How do you cover a greasy patch when its rim is full of charge? That was the problem posed by this site on an HPt domain-containing protein from Bacteroidia, where helices display methionines, isoleucines and a tyrosine beside acidic and polar side chains. Nothing here was measured: all structures and outcomes were computed.

The target sequence: MTQGKKITDLSYLKEMSGNDNNIIGEMIDIFLEQIPEFEEEISSSFETQNWQELGAIAHKAKSSVRTMGMENSGDCLEQIEQFSKGNLKFELQLKKEKGIEFSPQDEKNWKNVKNETINDIELKHIPELVEEFLKQCPIAKTELEETLGQL

The starting binder, 68 residues long: PSSLRRDLAELSAKLDPLTILAALIAMRDHGIDPDDAEEFAEKFGIDPEEFREALEILREIREERRRR

Folding the sequences together gives this model.
Amino acid sequence: MTQGKKITDLSYLKEMSGNDNNIIGEMIDIFLEQIPEFEEEISSSFETQNWQELGAIAHKAKSSVRTMGMENSGDCLEQIEQFSKGNLKFELQLKKEKGIEFSPQDEKNWKNVKNETINDIELKHIPELVEEFLKQCPIAKTELEETLGQL
Amino acid sequence: PSSLRRDLAELSAKLDPLTILAALIAMRDHGIDPDDAEEFAEKFGIDPEEFREALEILREIREERRRR
């Protein structure tokens, strides 16, 4: 009975919806459809060092997991997002120092990251954070499918 | 079969989940037409354009479900 060591917590959705199972179920359905996208895009963007894409998907996934009460997943994704923005800023600073002209996409990215701080401490742990998030996805999926069956 | 999964992917791709949640609540409580979105979005502190888009997509999803 103490299977209360869940990584999902629907208290926020229950409070905001007034315990409306239709709304709660719709939000869970949306999240379940997003999980494969999060898994694939985070893995791929990290593996190819595409910091713009990794930052974007980590930011999106962070919002989604926090809506499902997955605080540890959200903390992992927040660190992944900050790491991505820091590396993107570094790459853009290198272009400027080398006199390489910004593309329109570079200009957009620069506006997004120019005020970010590059944090060296997170570099050592980012592969572990990605792995931890990817482990949590199937666990969350199982928990939420069970919840849908009880609504 | 191009149905709910495709529409959910569109919502997910374009919109913040809190915006989607707010839109679902607004539709339940007020039956909000996308034309009313600006006033409601301002009240909840949500970008009016995102809120309007969420309402439009959710209405299409519900109309598609009703036709089935």

The binder's second helix laid Ile20, Leu21, Leu24 and Ile25 across the target's Leu13, Met16, Ile23 and Met27, while arginines reached the target's Asp20, Glu26 and Glu33. Each variant was built on the working design, meaning the best one so far, and compared with it.

Mutating leucine 18 to glutamate and aspartate 29 to valine was predicted to reduce affinity. Binder Leu18 had rested against the target's Tyr12, while binder Asp29 had no stable contact. The variant could not be placed reliably, so either mutation could have been responsible.

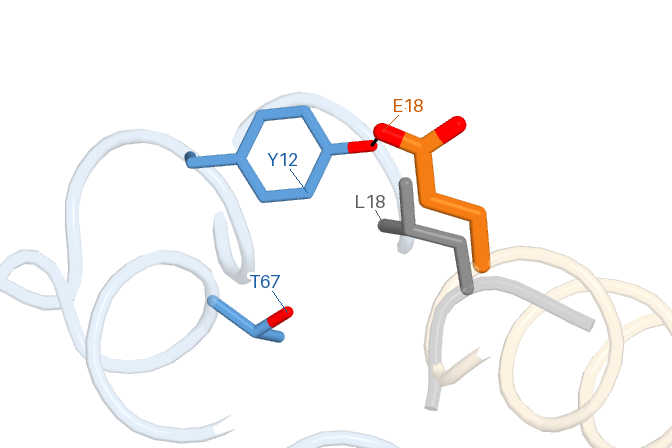
Leucine 18 to glutamate near the target's Tyr12 and Thr67, with the old side chain gray, the new one orange and target residues blue. In every panel, a dashed line is a polar contact in that particular model; only those that persist from model to model count as bonds in the text.

The next variant combined leucine 15 to tyrosine, proline 17 to alanine, phenylalanine 44 to glutamine and arginine 65 to tyrosine. It was the better predicted binder of the two and became the working design. Binder Pro17 had touched the target's Ser63, whereas alanine sat against Ser64, perhaps seating the helix more closely. The new glutamine grazed the target's Tyr12 and Met16, and neither new tyrosine made a lasting contact. Position 65 lost its salt bridge to the target's Glu26, but binder Arg5 gained one to the target's Asp29. No single mutation could be credited.

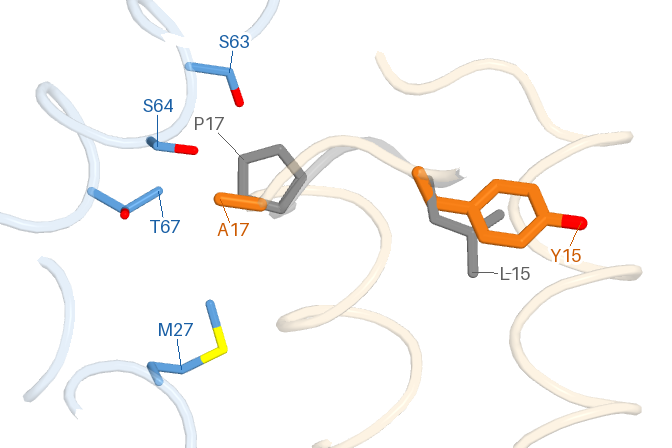
Proline 17 to alanine and leucine 15 to tyrosine, with the target's Met27, Ser63, Ser64 and Thr67.

A binder carrying aspartate 7 to alanine and glutamine 44 to methionine outperformed the working design in predicted binding, and replaced it. Position 7 stayed out of contact. Methionine settled against the target's Met16, which glutamine had only skimmed, a plausible hydrophobic gain that was not tested alone. Binder Arg5 lost its bridge to the target's Asp29.

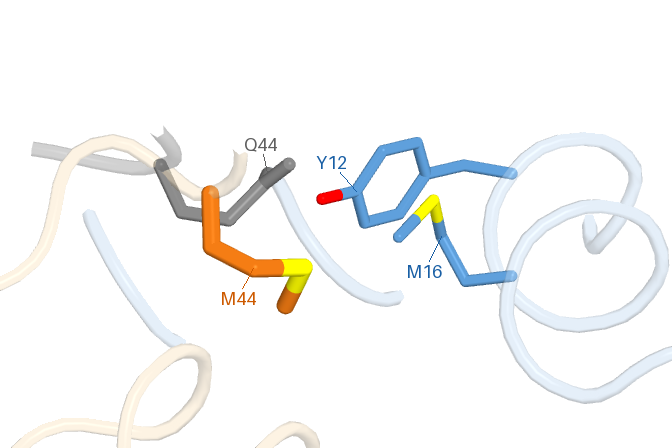
Glutamine 44 to methionine beside the target's Tyr12 and Met16.

Introducing leucine 4 to threonine and alanine 17 to lysine sharply lowered predicted affinity, leaving no dependable pose. Binder Leu4 had only brushed the target's Glu26. Binder Ala17, however, had nestled against the target's Ser64 and Thr67, with a backbone hydrogen bond to Ser63. A long, charged lysine probably could not fit there.

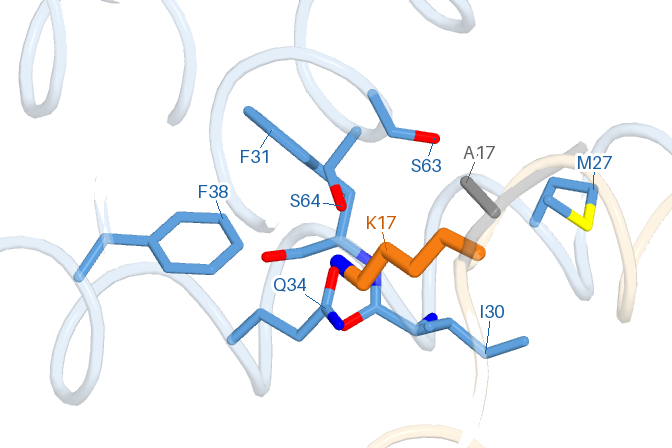
Alanine 17 to lysine, overlaid on the earlier pose, with the target's Met27, Ile30, Phe31, Gln34, Phe38, Ser63 and Ser64.

With leucine 18 to aspartate and arginine 28 to lysine, predicted binding stayed about the same, and the working design was kept. Lysine preserved the arginine's salt bridge to the target's Asp20, hydrogen bond to the Ser17 backbone and contact with Ile23, so either cation seemed to serve. Position 18 traded contact with the target's Tyr12 for a backbone hydrogen bond to Ser63.

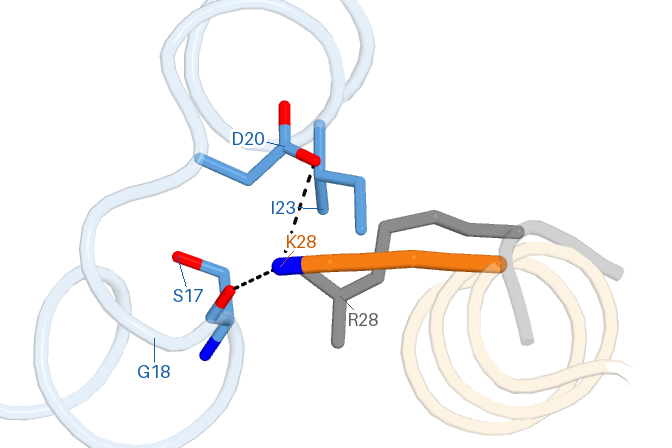
Arginine 28 to lysine among the target's Ser17, Gly18, Asp20 and Ile23.

For arginine 5 to phenylalanine with isoleucine 25 to valine, the computed verdict was weaker binding. The phenyl ring lay against the target's Asp29 and Ile30 but could not replace the salt bridge to Glu33. Valine, one carbon shorter than isoleucine, kept only a glancing contact with the target's Met16. Either loss could have mattered.

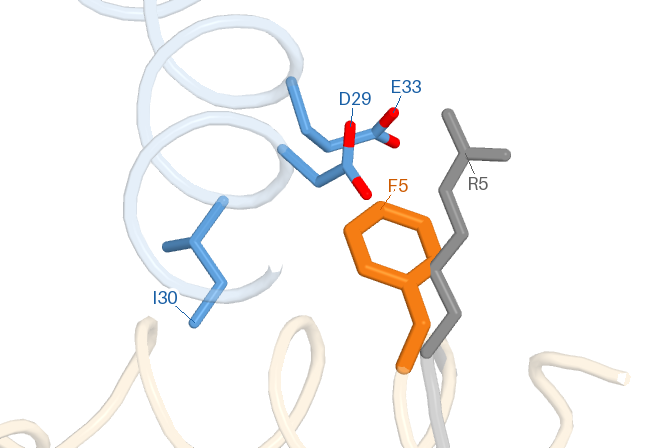
Arginine 5 to phenylalanine near the target's Asp29, Ile30 and Glu33.

Aspartate 16 to asparagine together with leucine 18 to proline was predicted to preserve affinity, and was not carried forward. Position 16 loosened its contact with the target's Ser63. Proline gave up the target's Tyr12, which binder Leu21 picked up. Proline is often tolerated at the start of a helix, which may be why it cost so little.

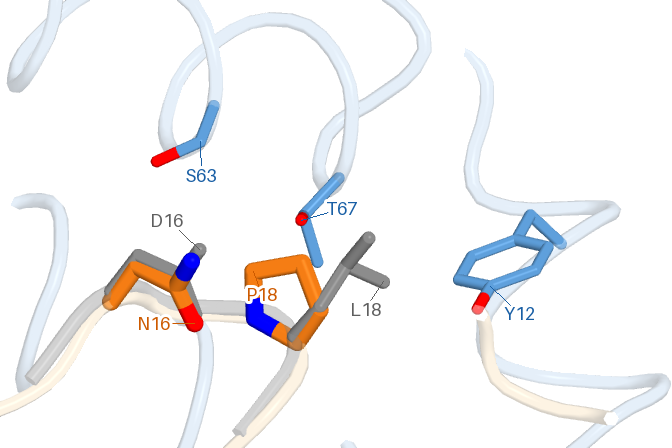
Leucine 18 to proline and aspartate 16 to asparagine, with the target's Tyr12, Ser63 and Thr67.

Between the working design and a variant with arginine 5 to proline, alanine 17 to threonine, isoleucine 20 to valine and arginine 28 to threonine, the working design was by far the better predicted binder. No credible complex emerged. The mutations removed the cations that had paired with the target's Glu33 and Asp20, put a branched residue into the close fit by Ser64, and trimmed a light contact with Met27 and Ile30. Their shares could not be separated.

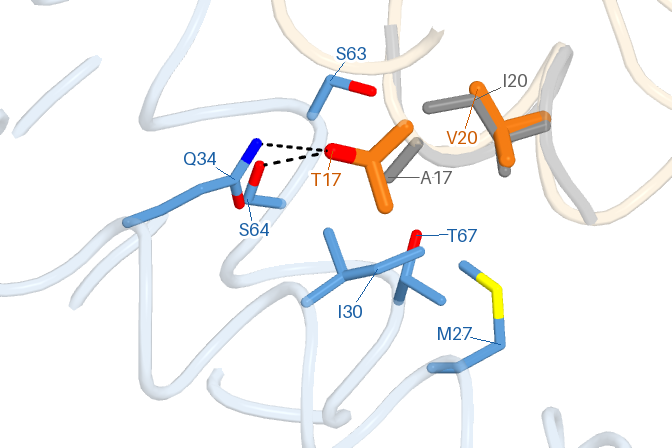
Alanine 17 to threonine and isoleucine 20 to valine, with the target's Met27, Ile30, Gln34, Ser63, Ser64 and Thr67.

The variant with leucine 24 to valine and isoleucine 25 to valine underperformed in predicted binding. Binder Leu24 had spanned the target's Ile23, Glu26 and Met27, but valine reached only Ile23. Position 25 again slackened against the target's Met16. New salt bridges from binder Arg5 to the target's Glu26 and Asp29 apparently did not make up for the shorter side chains.

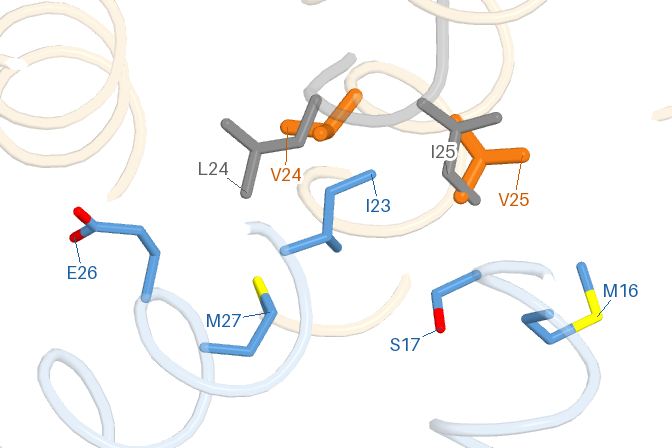
Leucine 24 and isoleucine 25, each changed to valine, facing the target's Met16, Ser17, Ile23, Glu26 and Met27.

Putting in leucine 18 to tyrosine and leucine 24 to isoleucine lowered predicted affinity severely, and the binder's placement became uncertain. A bulky ring may have crowded the target's Tyr12, or isoleucine's branch near the backbone may have spoiled the fit over Ile23 and Met27.

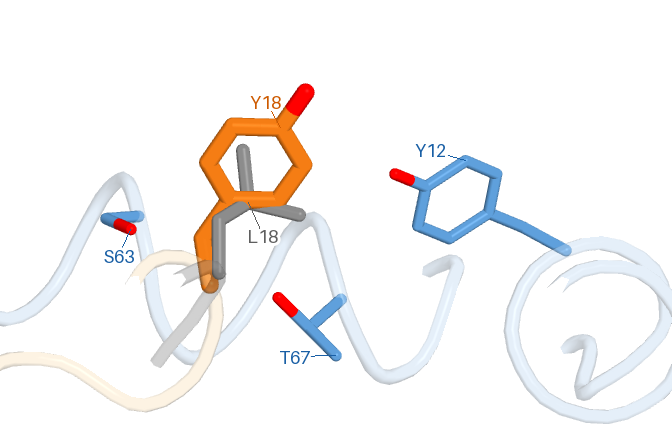
Leucine 18 to tyrosine near the target's Tyr12, Ser63 and Thr67.

With arginine 5 to tyrosine, leucine 8 to lysine, aspartate 16 to valine and leucine 18 to phenylalanine, predicted binding deteriorated badly. There was no trustworthy pose to inspect. Likely liabilities included losing the bridge to the target's Glu33, placing a charge where leucine had covered Ile30, and another ring beside Tyr12. The contact with the target's Ser63 was also at stake at position 16.

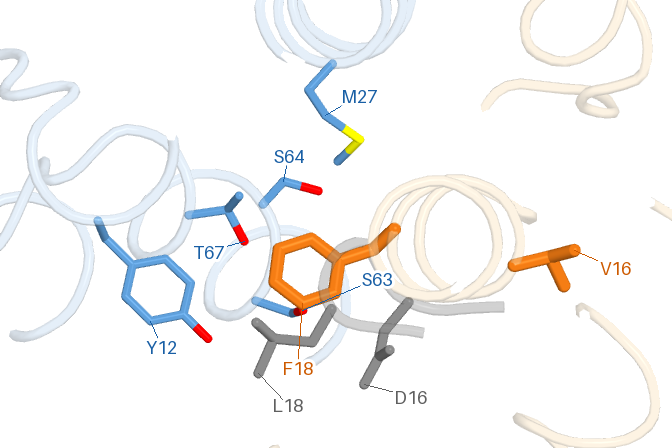
Leucine 18 to phenylalanine and aspartate 16 to valine, overlaid on the earlier pose, with the target's Tyr12, Met27, Ser63, Ser64 and Thr67.

Serine 12 to alanine with glutamate 50 to aspartate left computed binding about steady, so the working design stayed. The hydrogen bond from position 12 to the target's Lys60 used the binder's backbone and survived without the hydroxyl. Position 50 made no regular contact either way.

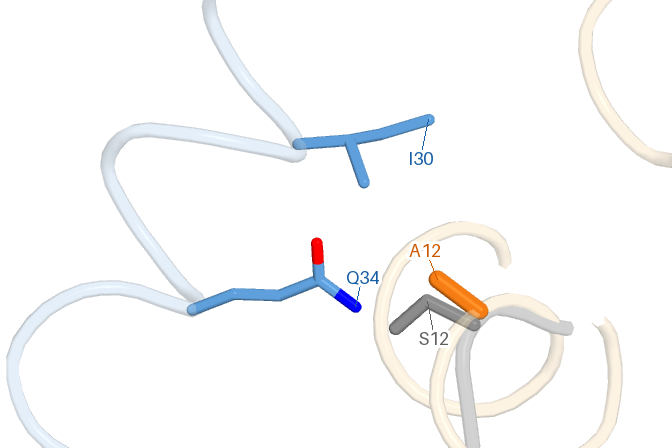
Serine 12 to alanine beside the target's Ile30 and Gln34.

Alanine 13 to glutamine plus leucine 21 to tryptophan was predicted to reduce affinity greatly, and gave no reliable pose. Binder Ala13 had only skimmed the target's Lys60, whereas binder Leu21 had sat against the target's Leu13 and Met27 in the middle of the patch. An oversized indole there seemed the likelier cause.

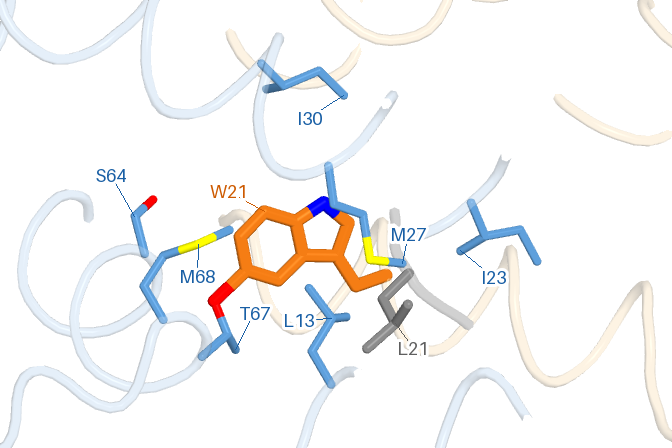
Leucine 21 to tryptophan among the target's Leu13, Ile23, Met27, Ile30, Ser64, Thr67 and Met68.

Set against the working design, the variant with alanine 9 to arginine and leucine 24 to arginine was the better predicted binder, and took its place. Position 9, previously out of contact, formed a salt bridge with the target's Glu33, while binder Arg5 paired with the target's Asp29. Binder Arg24 gave up the target's Met27 but kept Ile23 and bridged to Glu26. Arginine's hydrocarbon stem and charged tip plausibly suited this boundary between greasy and acidic surface, although neither mutation was tested alone. Binder Asp16 also gained a hydrogen bond to the target's His59.

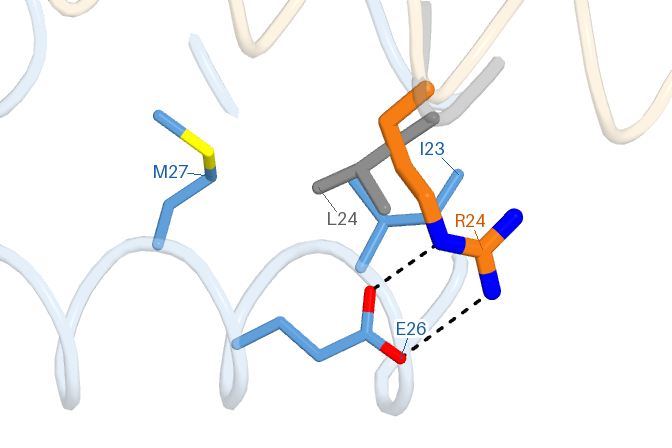
Leucine 24 to arginine with the target's Ile23, Glu26 and Met27.

A binder carrying serine 12 to alanine and aspartate 29 to valine fell far below the working design in predicted binding. The contacts did not explain it: the backbone bond to the target's Lys60 remained, and position 29 still had no stable partner. Since alanine 12 had been tolerated earlier, suspicion fell on the valine, perhaps acting through the binder's own fold.

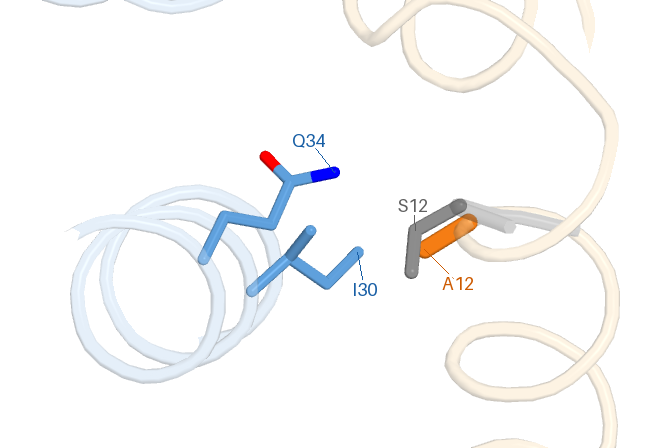
Serine 12 to alanine near the target's Ile30 and Gln34.

Introducing leucine 18 to glutamate and isoleucine 25 to valine lowered predicted affinity. Glutamate only grazed the target's Tyr12 and lost the backbone bond to Ser63. Valine once more pulled back from the target's Met16, and binder Leu21's new contacts with those tyrosine and methionine side chains evidently did not compensate.

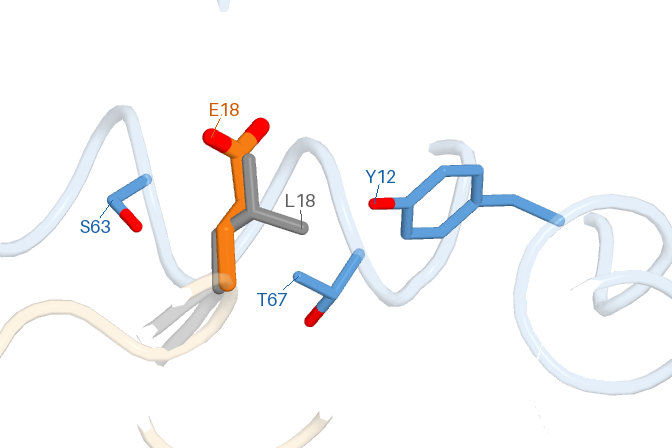
Leucine 18 to glutamate with the target's Tyr12, Ser63 and Thr67.

For leucine 18 to glutamate with methionine 44 to glutamine, predicted binding persisted roughly unchanged, and the working design was retained. Glutamate kept the backbone bond to the target's Ser63, and binder Leu21 took over contact with the target's Tyr12. That pointed toward the valines as the trouble in the earlier glutamate variants. Glutamine made only faint contact with the target's Met16, so methionine 44 appeared dispensable here.

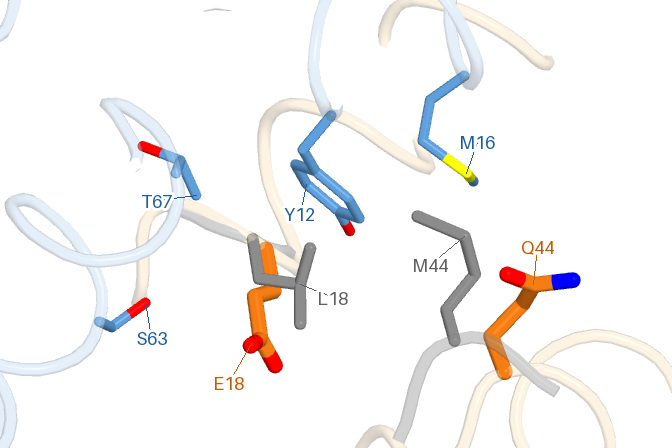
Leucine 18 to glutamate and methionine 44 to glutamine, with the target's Tyr12, Met16, Ser63 and Thr67.

The computed verdict on leucine 4 to phenylalanine with leucine 21 to phenylalanine was worsened binding. Position 4 still just brushed the target's Glu26. The ring at 21 kept the target's Leu13 and Met27 and added Tyr12, Met16, Ser17 and Ile23. Touching more did not mean fitting better, and the extra bulk may have strained the interface.

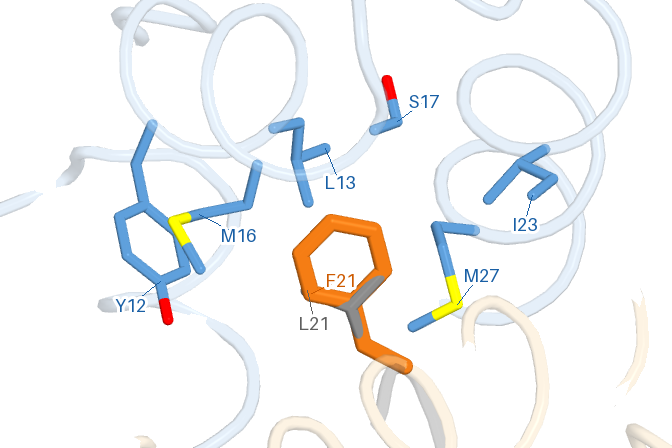
Leucine 21 to phenylalanine among the target's Tyr12, Leu13, Met16, Ser17, Ile23 and Met27.

The best design overall carried Ala7, Arg9, Tyr15, Ala17, Arg24, Met44 and Tyr65. It was predicted to bind far better than the starting binder, with a confidently modelled interface.

Its sequence: PSSLRRALRELSAKYDALTILAARIAMRDHGIDPDDAEEFAEKMGIDPEEFREALEILREIREEYRRR

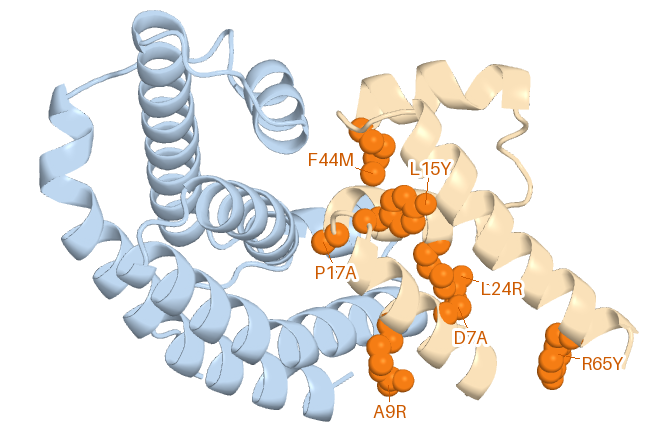
The whole final complex, with the target pale blue, the binder pale orange and side chains that differ from the start as orange spheres.

Taken together, the predictions favored a snug aliphatic core: leucine at binder position 21 against the target's Leu13 and Met27, isoleucine at 25 against Met16, leucine at 8 over Ile30, and a small alanine at 17 beside Ser63 and Ser64. Around it they favored long cations facing the acids, with binder Arg5, Arg9 and Arg24 meeting the target's Asp29, Glu33 and Glu26, and arginine or lysine at 28 meeting Asp20. Binder positions 12 and 18 could hydrogen-bond through their backbones and tolerated some substitution.

The predictions disfavored variants with aromatics at binder positions 18 or 21, lysine or threonine at 17, branched valine or isoleucine at 24, valine at 25 or 29, or no positive charge at 5. Because mutations always came in combination, these were patterns across variants, and no one position was proven alone.